# Stepwise changes to a nanobody against ribosomal protein uL18

Target, the bacterial large ribosomal subunit protein uL18: MIKSVSRNKIRTKRRLRLRKKVLGNAESPRLSIFKSLKYIYIQAIDDAVGNTIVSLTTAAKSFQSENSGLKSFANKDAAKALGTQFAAVLKEKKITRARFDRSGYKYHGTVKELADAIREGGIEV

Starting nanobody, numbered sequentially along the chain: QVQLVESGGGLVQAGGSLRLSCAASGFTSSIAIMHWYRQAPGKEREWVAAIMPEVGSTHYADSVKGRFTISRDNAKNTVYLQMNSLKPEDTAVYYCNVEIFYPGDSAEEYWGQGTQVTVSS

A model of the two together, with the target as the first chain:
């Protein structure tokens, strides 16, 4: 038997409290991140209307085809590639600022690498 | 104990619809990342869709966007895959999957038994 439910419940409860303090809009959307064993998911959310402006994931075949040299789609290298692509899409939509929602994750490792790549791509976070 | 039980598979004509269910126990599905995968004969298992915790944002493989919808019923602790405009290429065993991750770099993955979907021309 695994104690996964209690740990996941704690992370989700912490995430809910952080999300209440971080709200996005069309001009400065909220960046929400989820990381699984195999993949990374990121969205830019306009909380004012409940709309997702941009959604990318390393699980998509298009991402994996463009990044076929990656050893993993959930590591720091994948986070950098995803963040670079995400920033480019945001800039195409004329979005240059965003609010980073850590979602209960510590700000280091893969999450930090993703955020750094978004900043290097020209998004004020 | 974590358990996932898929249901709703069957035989359907091309253009038809099916709704798959994944009943979860041993964890609360609204606080985990839930996935659907599928495996066609002679092919590798492929990711189809995911639903995130909380608000439940959704993500889809390119091949199913616009035709499939993943959703969650928190009262029943159940995740669904609504499959519309089915094609023979959608024929596969469909698997429910949960990923529960912990602080650090560890996570646990659980699979259901699978449910067969067959789309005839």
């Amino acid at each position: 038997m695994i104690k996964s439910v209690s740990r996941n419940k704690i992370r989700t409860k912490r995430r809910l409290r952080l999300r209440k303090k971080v709200l996005g809009n069309a001009e400065s959307p909220r960046l929400s991140i989820f990381k699984s064993l195999k993949y990374i998911y990121i969205q830019a959310i306009d909380d004012a209307v409940g709309n997702t402006i941009v959604s990318l994931t390393t699980a998509a075949k298009s991402f994996q085809s463009e990044n076929s040299g990656l050893k993993s789609f959930a590591n720091k290298d994948a986070a950098k590639a995803l963040g670079t692509q995400f920033a480019a899409v945001l800039k195409e939509k004329k979005i240059t600022r965003a609010r980073f929602d850590r979602s209960g994750y510590k700000y280091h490792g893969t999450v930090k690498e993703l955020a750094d790549a978004i900043r290097e791509g020209g998004i004020e976070v | 104990q974590v358990q996932l039980v898929e249901s709703g598979g069957g035989l359907v004509q091309a253009g038809g619809s099916l709704r798959l269910s994944c009943a979860a126990s041993g964890f609360t599905s609204s606080i985990a990342i839930m996935h659907w995968y599928r495996q066609a004969p002679g092919k590798e298992r492929e990711w189809v869709a995911a639903i995130m915790p909380e608000v439940g944002s959704t993500h889809y493989a390119d091949s199913v966007k616009g035709r499939f919808t993943i959703s969650r019923d928190n009262a029943k602790n159940t995740v669904y895959l609504q499959m519309n405009s089915l094609k023979p290429e959608d024929t596969a065993v469909y698997y429910c999957n949960v990923e529960i991750f912990y602080p650090g770099d560890s996570a646990e993955e659980y699979w259901g038994q699978g449910t067969q979907v067959t789309v005839s021309s």

All structures and binding effects described here were predicted by computation rather than measured in a laboratory.

Step 1. Gly26Trp/Ile31Ser/His59Leu/Tyr110Phe was predicted to be unfavorable for binding, and the starting design remained the parent, the best design so far. The variant had no reliable pose. Of the replaced residues, only His59 in CDR2 had made steady contact, packing against target Tyr41 and Gln43 and hydrogen-bonding to target Ser55. Leucine cannot form that bond, although the other changes may also have contributed.

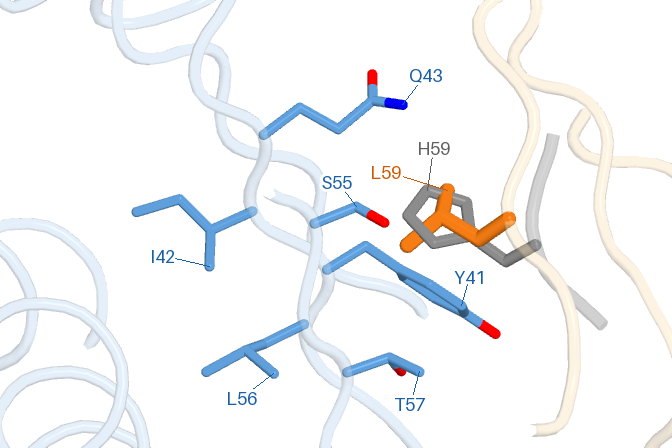
His59Leu near target Tyr41, Gln43 and Ser55, with the old side chain in gray, the new one in orange and target residues in blue. Each close-up shows one of several predicted models, with close polar atoms joined by dashes; the text follows the consensus of the predictions, so the two can differ.

Step 2. Glu109Val was annotated as strongly affinity-reducing in the prediction and was discarded. Glu109 in CDR3 had only grazed target Leu37 and Lys38, yet without it no convincing pose emerged. Its negative charge may have complemented the lysine in a way that hydrophobic valine could not.

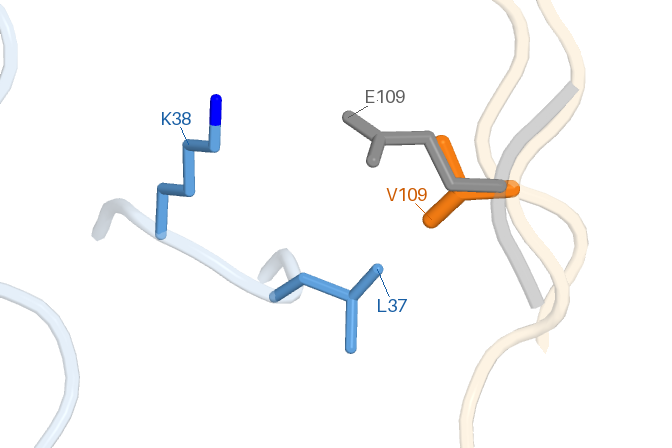
Glu109Val laid onto the parent's pose, with target Leu37 and Lys38.

Step 3. The Ala32Val/Ile33Lys/Glu54Gln/Tyr110Trp change hurt predicted binding severely and was rejected. Ile33 in CDR1 had rested on target Phe34 and Ser36, and Glu54 in CDR2 had formed a salt bridge with target Arg15. Placing a charge against an aromatic ring or neutralizing the bridge could each explain why the variant found no dependable pose, but the effects were not separated.

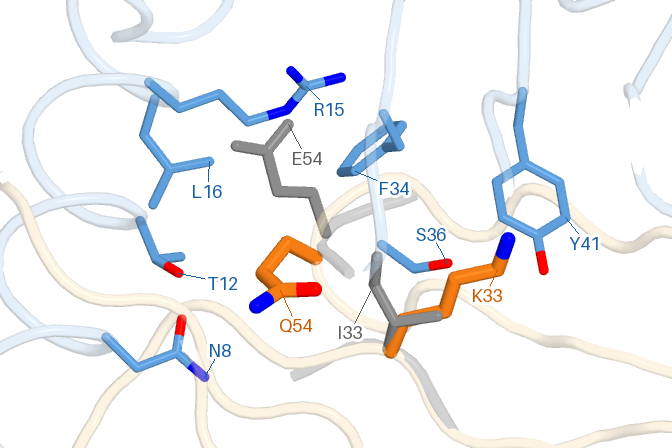
Glu54Gln and Ile33Lys laid onto the parent's pose, with target Arg15, Phe34 and Ser36.

Step 4. Phe27Trp was computed to be unfavorable for binding, so the parent was kept. Phe27 in CDR1 had no lasting contact with the target, and the contacts did not explain why the variant's pose became uncertain.

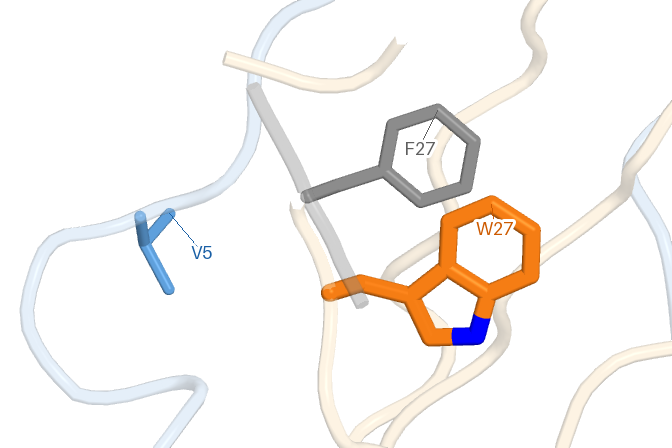
Phe27Trp with target Val5.

Step 5. Glu108Ser was predicted to be roughly affinity-neutral and was not carried forward. Neither side chain at this CDR3 position engaged the target steadily. Elsewhere, binder Ser57 lost its hydrogen bond to target Gln43, at little apparent cost.

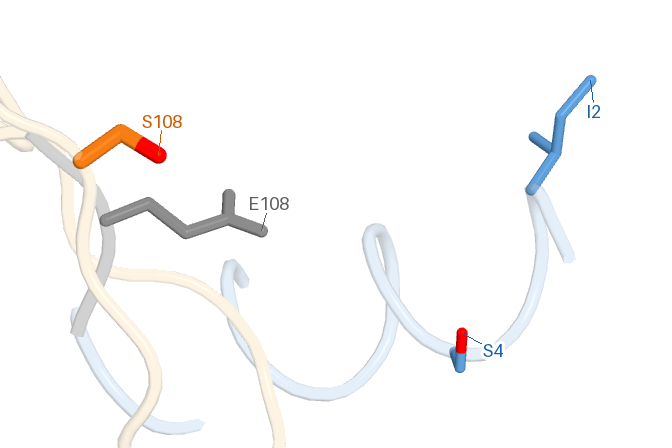
Glu108Ser with target Ile2 and Ser4.

Step 6. The Ala32Tyr/His59Tyr/Phe101Met/Tyr102Ser change helped predicted binding and gave a new parent. Tyr59 gave up the histidine's hydrogen bond but lay across target Tyr41, Ile42, Gln43, Ser55 and Thr57, a stretch of strands plausibly suited to a larger ring. In CDR3, Met101 packed against target Phe34, whereas Phe101 had only brushed target Lys35. Binder positions 32 and 102 stayed out of steady contact. The pose shifted, bringing binder Ile33 against target Tyr41. This step alone could not assign the gain to any one change.

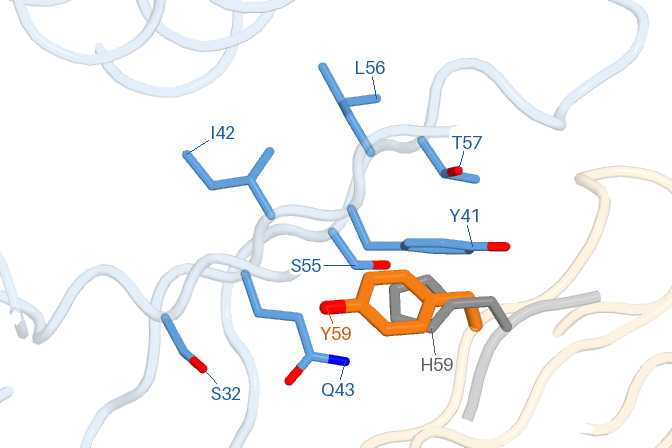
His59Tyr with target Tyr41, Ile42, Gln43, Ser55 and Thr57.

Step 7. Ile33Phe was favorable for binding in the model and was adopted. Isoleucine had touched target Phe34 and Tyr41, and phenylalanine kept both while reaching Lys35 and Ser36. Its broad, flat ring probably fitted this aromatic patch more fully. As the pose adjusted, binder Tyr32 gained a hydrogen bond to the backbone of target Lys35, while binder Met52 left target Tyr41.

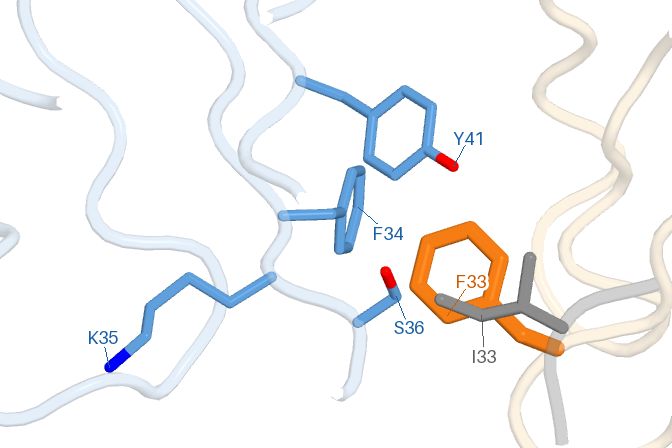
Ile33Phe with target Phe34, Lys35, Ser36 and Tyr41.

Step 8. Tyr32Gly/Thr58Lys/Tyr59Lys/Glu109Lys was annotated as strongly affinity-reducing in the prediction and was dropped. No credible pose remained. In the parent, Tyr32 had hydrogen-bonded to target Tyr105 and the Lys35 backbone, and the backbone of Thr58 had bonded to target Gln43. Binder Tyr59 had covered target Tyr41 and Gln43, and binder Glu109 had touched target Leu37. Losing the rings and adding positive charge against a lysine-rich target were both plausible causes.

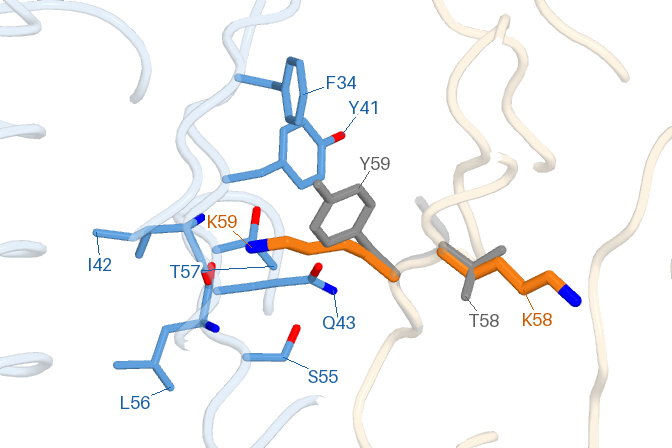
Tyr59Lys and Thr58Lys laid onto the parent's pose, with target Tyr41, Gln43 and Thr57.

Step 9. The Glu54Gly change helped computed binding and was carried forward. Glu54 no longer held its original salt bridge, and glycine made no steady contact either, so the benefit was probably indirect, perhaps through a more flexible CDR2. In the shifted pose, binder Met52 regained target Tyr41, binder Pro53 met target Phe34, and framework Tyr37 hydrogen-bonded to target Tyr39. In exchange, binder Tyr32 lost its bond to target Lys35, and binder Glu99 and Glu109 stopped packing against target Leu37.

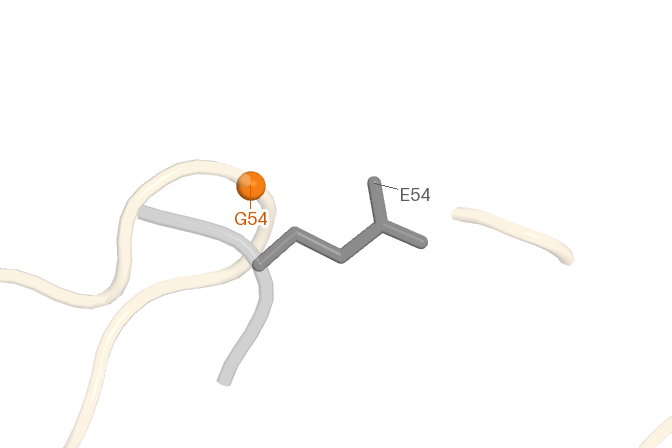
Glu54Gly, with no target residue close enough to be drawn.

Step 10. Ala107His was predicted to be unfavorable for binding and was not kept. Alanine at this CDR3 position had touched target Leu37, and histidine reached Lys38 as well. The wider contact did not account for the decline, and showed that touching more of the target need not improve a design.

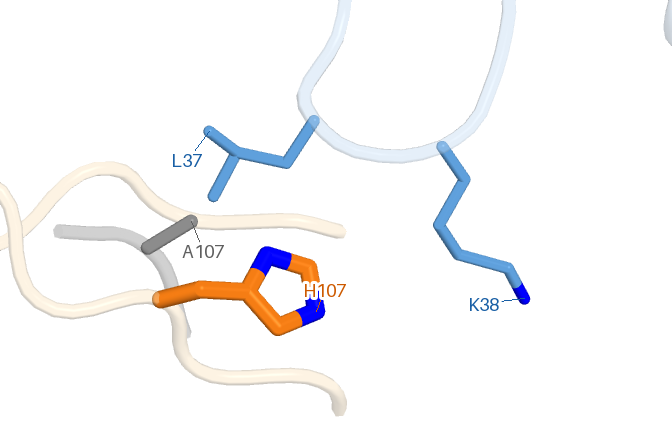
Ala107His with target Leu37 and Lys38.

Step 11. Met52Trp was modelled as strongly affinity-reducing, and the parent stood. Tryptophan packed against the same target residues as methionine, Phe34 and Tyr41, but the pose moved. Binder Trp47 lost target Ala60, binder Pro53 lost target Phe34, and binder Asp62 lost its hydrogen bond to target Ser62, although binder Glu99 regained target Leu37. The rigid indole was probably too bulky for a space that flexible methionine could fill.

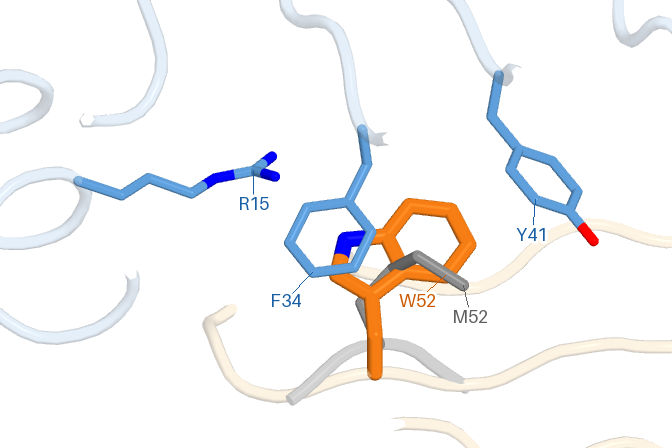
Met52Trp with target Arg15, Phe34 and Tyr41, the parent laid onto the new pose.

Step 12. The Phe33Tyr/Ser57Asp/Glu99Tyr/Ala107Gly change hurt predicted binding badly and was discarded, having yielded no trustworthy pose. Glu99 in CDR3 had hydrogen-bonded to target Ser36 and the backbone of Leu37 and Lys38, a network that tyrosine was unlikely to reproduce. The variant also added a hydroxyl to the closely packed ring at binder position 33, put a charge at 57 near target Phe34 and Gln43, and removed the methyl group that met target Leu37. No single culprit could be identified.

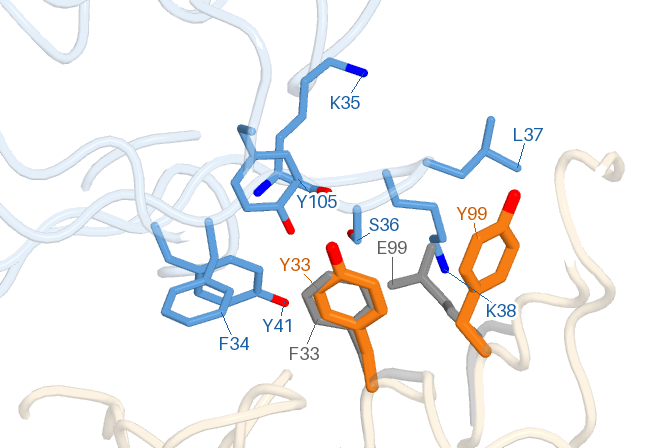
Phe33Tyr and Glu99Tyr laid onto the parent's pose, with target Phe34, Ser36, Leu37, Lys38 and Tyr41.

Step 13. Tyr59His was computed to be highly unfavorable for binding, so tyrosine was retained. Histidine restored the hydrogen bond to target Ser55 and kept Tyr41 and Gln43, but it lost Ile42 and Thr57, and the pose shifted. This reversal isolated one change from step 6 and suggested that broad ring packing mattered more here than the hydrogen bond.

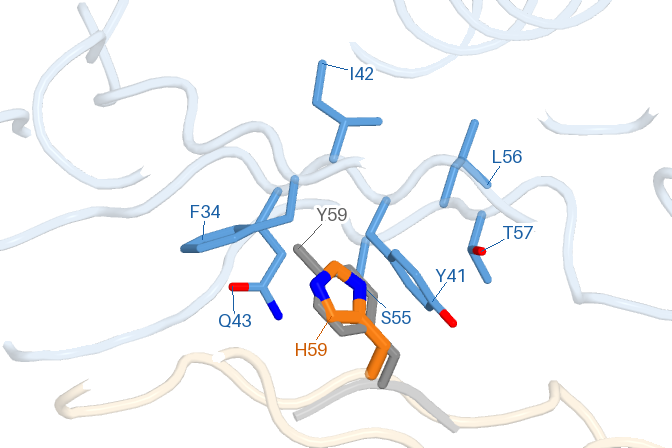
Tyr59His with target Tyr41, Ile42, Gln43, Ser55 and Thr57.

Step 14. Ser30Gly/Ser102Tyr/Asp105Glu/Ala107His was annotated as affinity-enhancing in the prediction and became the parent. Binder positions 30 and 102 had no steady contact before or after, and Glu105 lost the aspartate's faint touch on target Leu37. His107 packed against that leucine as alanine had. Because Ala107His alone had been unfavorable in step 10, the accompanying changes presumably offset or altered its effect, though the contacts did not show how.

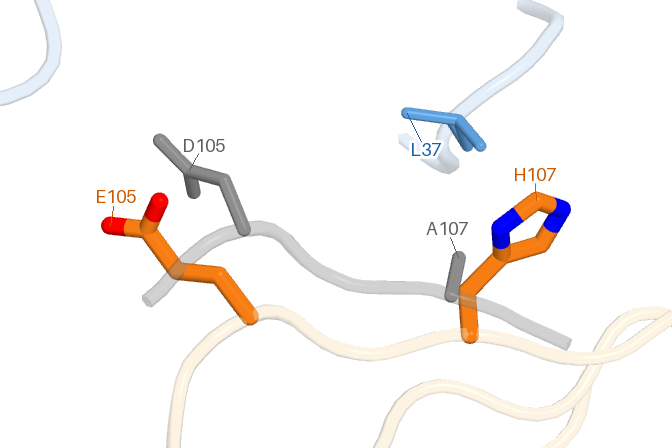
Ala107His and Asp105Glu with target Leu37.

Step 15. The Ala50Val/Pro53Ser/Tyr59Arg/Glu109Leu change hurt predicted binding severely and was rejected. The variant could not be placed on the target with confidence. In the parent, Ala50 had packed against target Tyr41, Pro53 against target Phe34, and Tyr59 across the target strands, while Glu109 had formed a salt bridge with target Lys38. Steps 2 and 13 made the loss of the glutamate and tyrosine likely causes, without clearing the other changes.

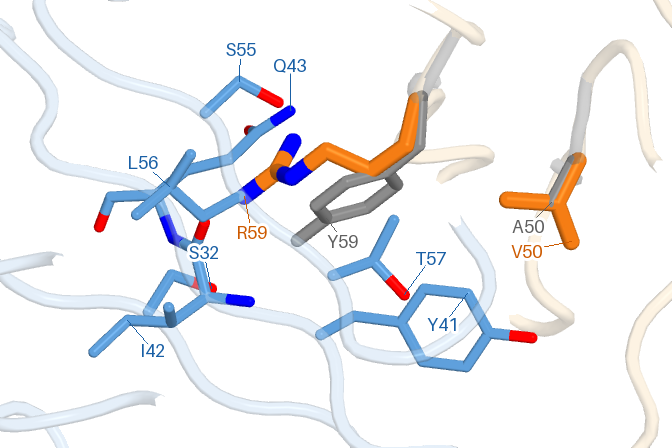
Tyr59Arg and Ala50Val laid onto the parent's pose, with target Tyr41, Ile42, Gln43 and Thr57.

The best design came from step 14. It had a confidently modelled interface and was predicted to bind far better than the start, from which it differed by Ser30Gly/Ala32Tyr/Ile33Phe/Glu54Gly/His59Tyr/Phe101Met/Asp105Glu/Ala107His.

Final sequence: QVQLVESGGGLVQAGGSLRLSCAASGFTSGIYFMHWYRQAPGKEREWVAAIMPGVGSTYYADSVKGRFTISRDNAKNTVYLQMNSLKPEDTAVYYCNVEIMYPGESHEEYWGQGTQVTVSS

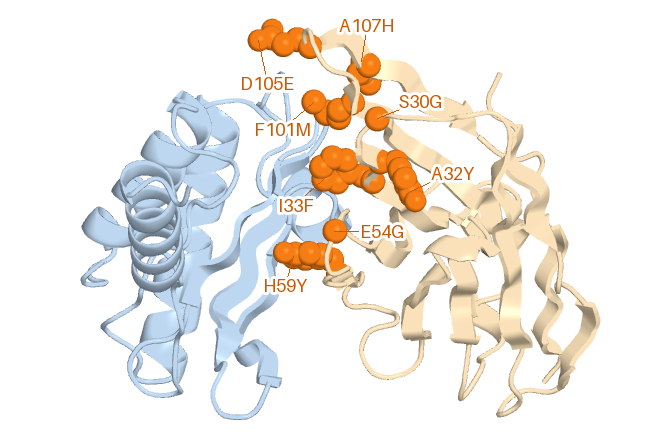
The final complex, with the target in pale blue, the binder in pale orange and side chains that differ from the start as orange spheres.

The predictions favored a binder that covered the uL18 strands with well-fitted rings: phenylalanine at 33 against target Phe34 and Tyr41, and tyrosine at 59 across Tyr41 to Gln43, Leu56 and Thr57. Beside these they favored methionine over tryptophan at binder position 52, and glycine over glutamate at 54. At the target's Ser36 to Lys38 loop, the preferred designs kept acidic side chains, Glu99 for hydrogen bonds and Glu109 for a salt bridge, with Met101 and His107 against target Leu37.

Other contacts in the final model were never varied. Binder His35 and Tyr37 hydrogen-bonded to target Tyr41 and Tyr39, respectively, while framework Glu46, Trp47 and Asp62 engaged the target from Thr57 to Ser62.

The predictions argued against extra bulk at binder positions 27 and 52, a smaller ring at 59, and loss of the acid at 109. Variants that added lysine or arginine at the interface also fared poorly, although these always carried other changes.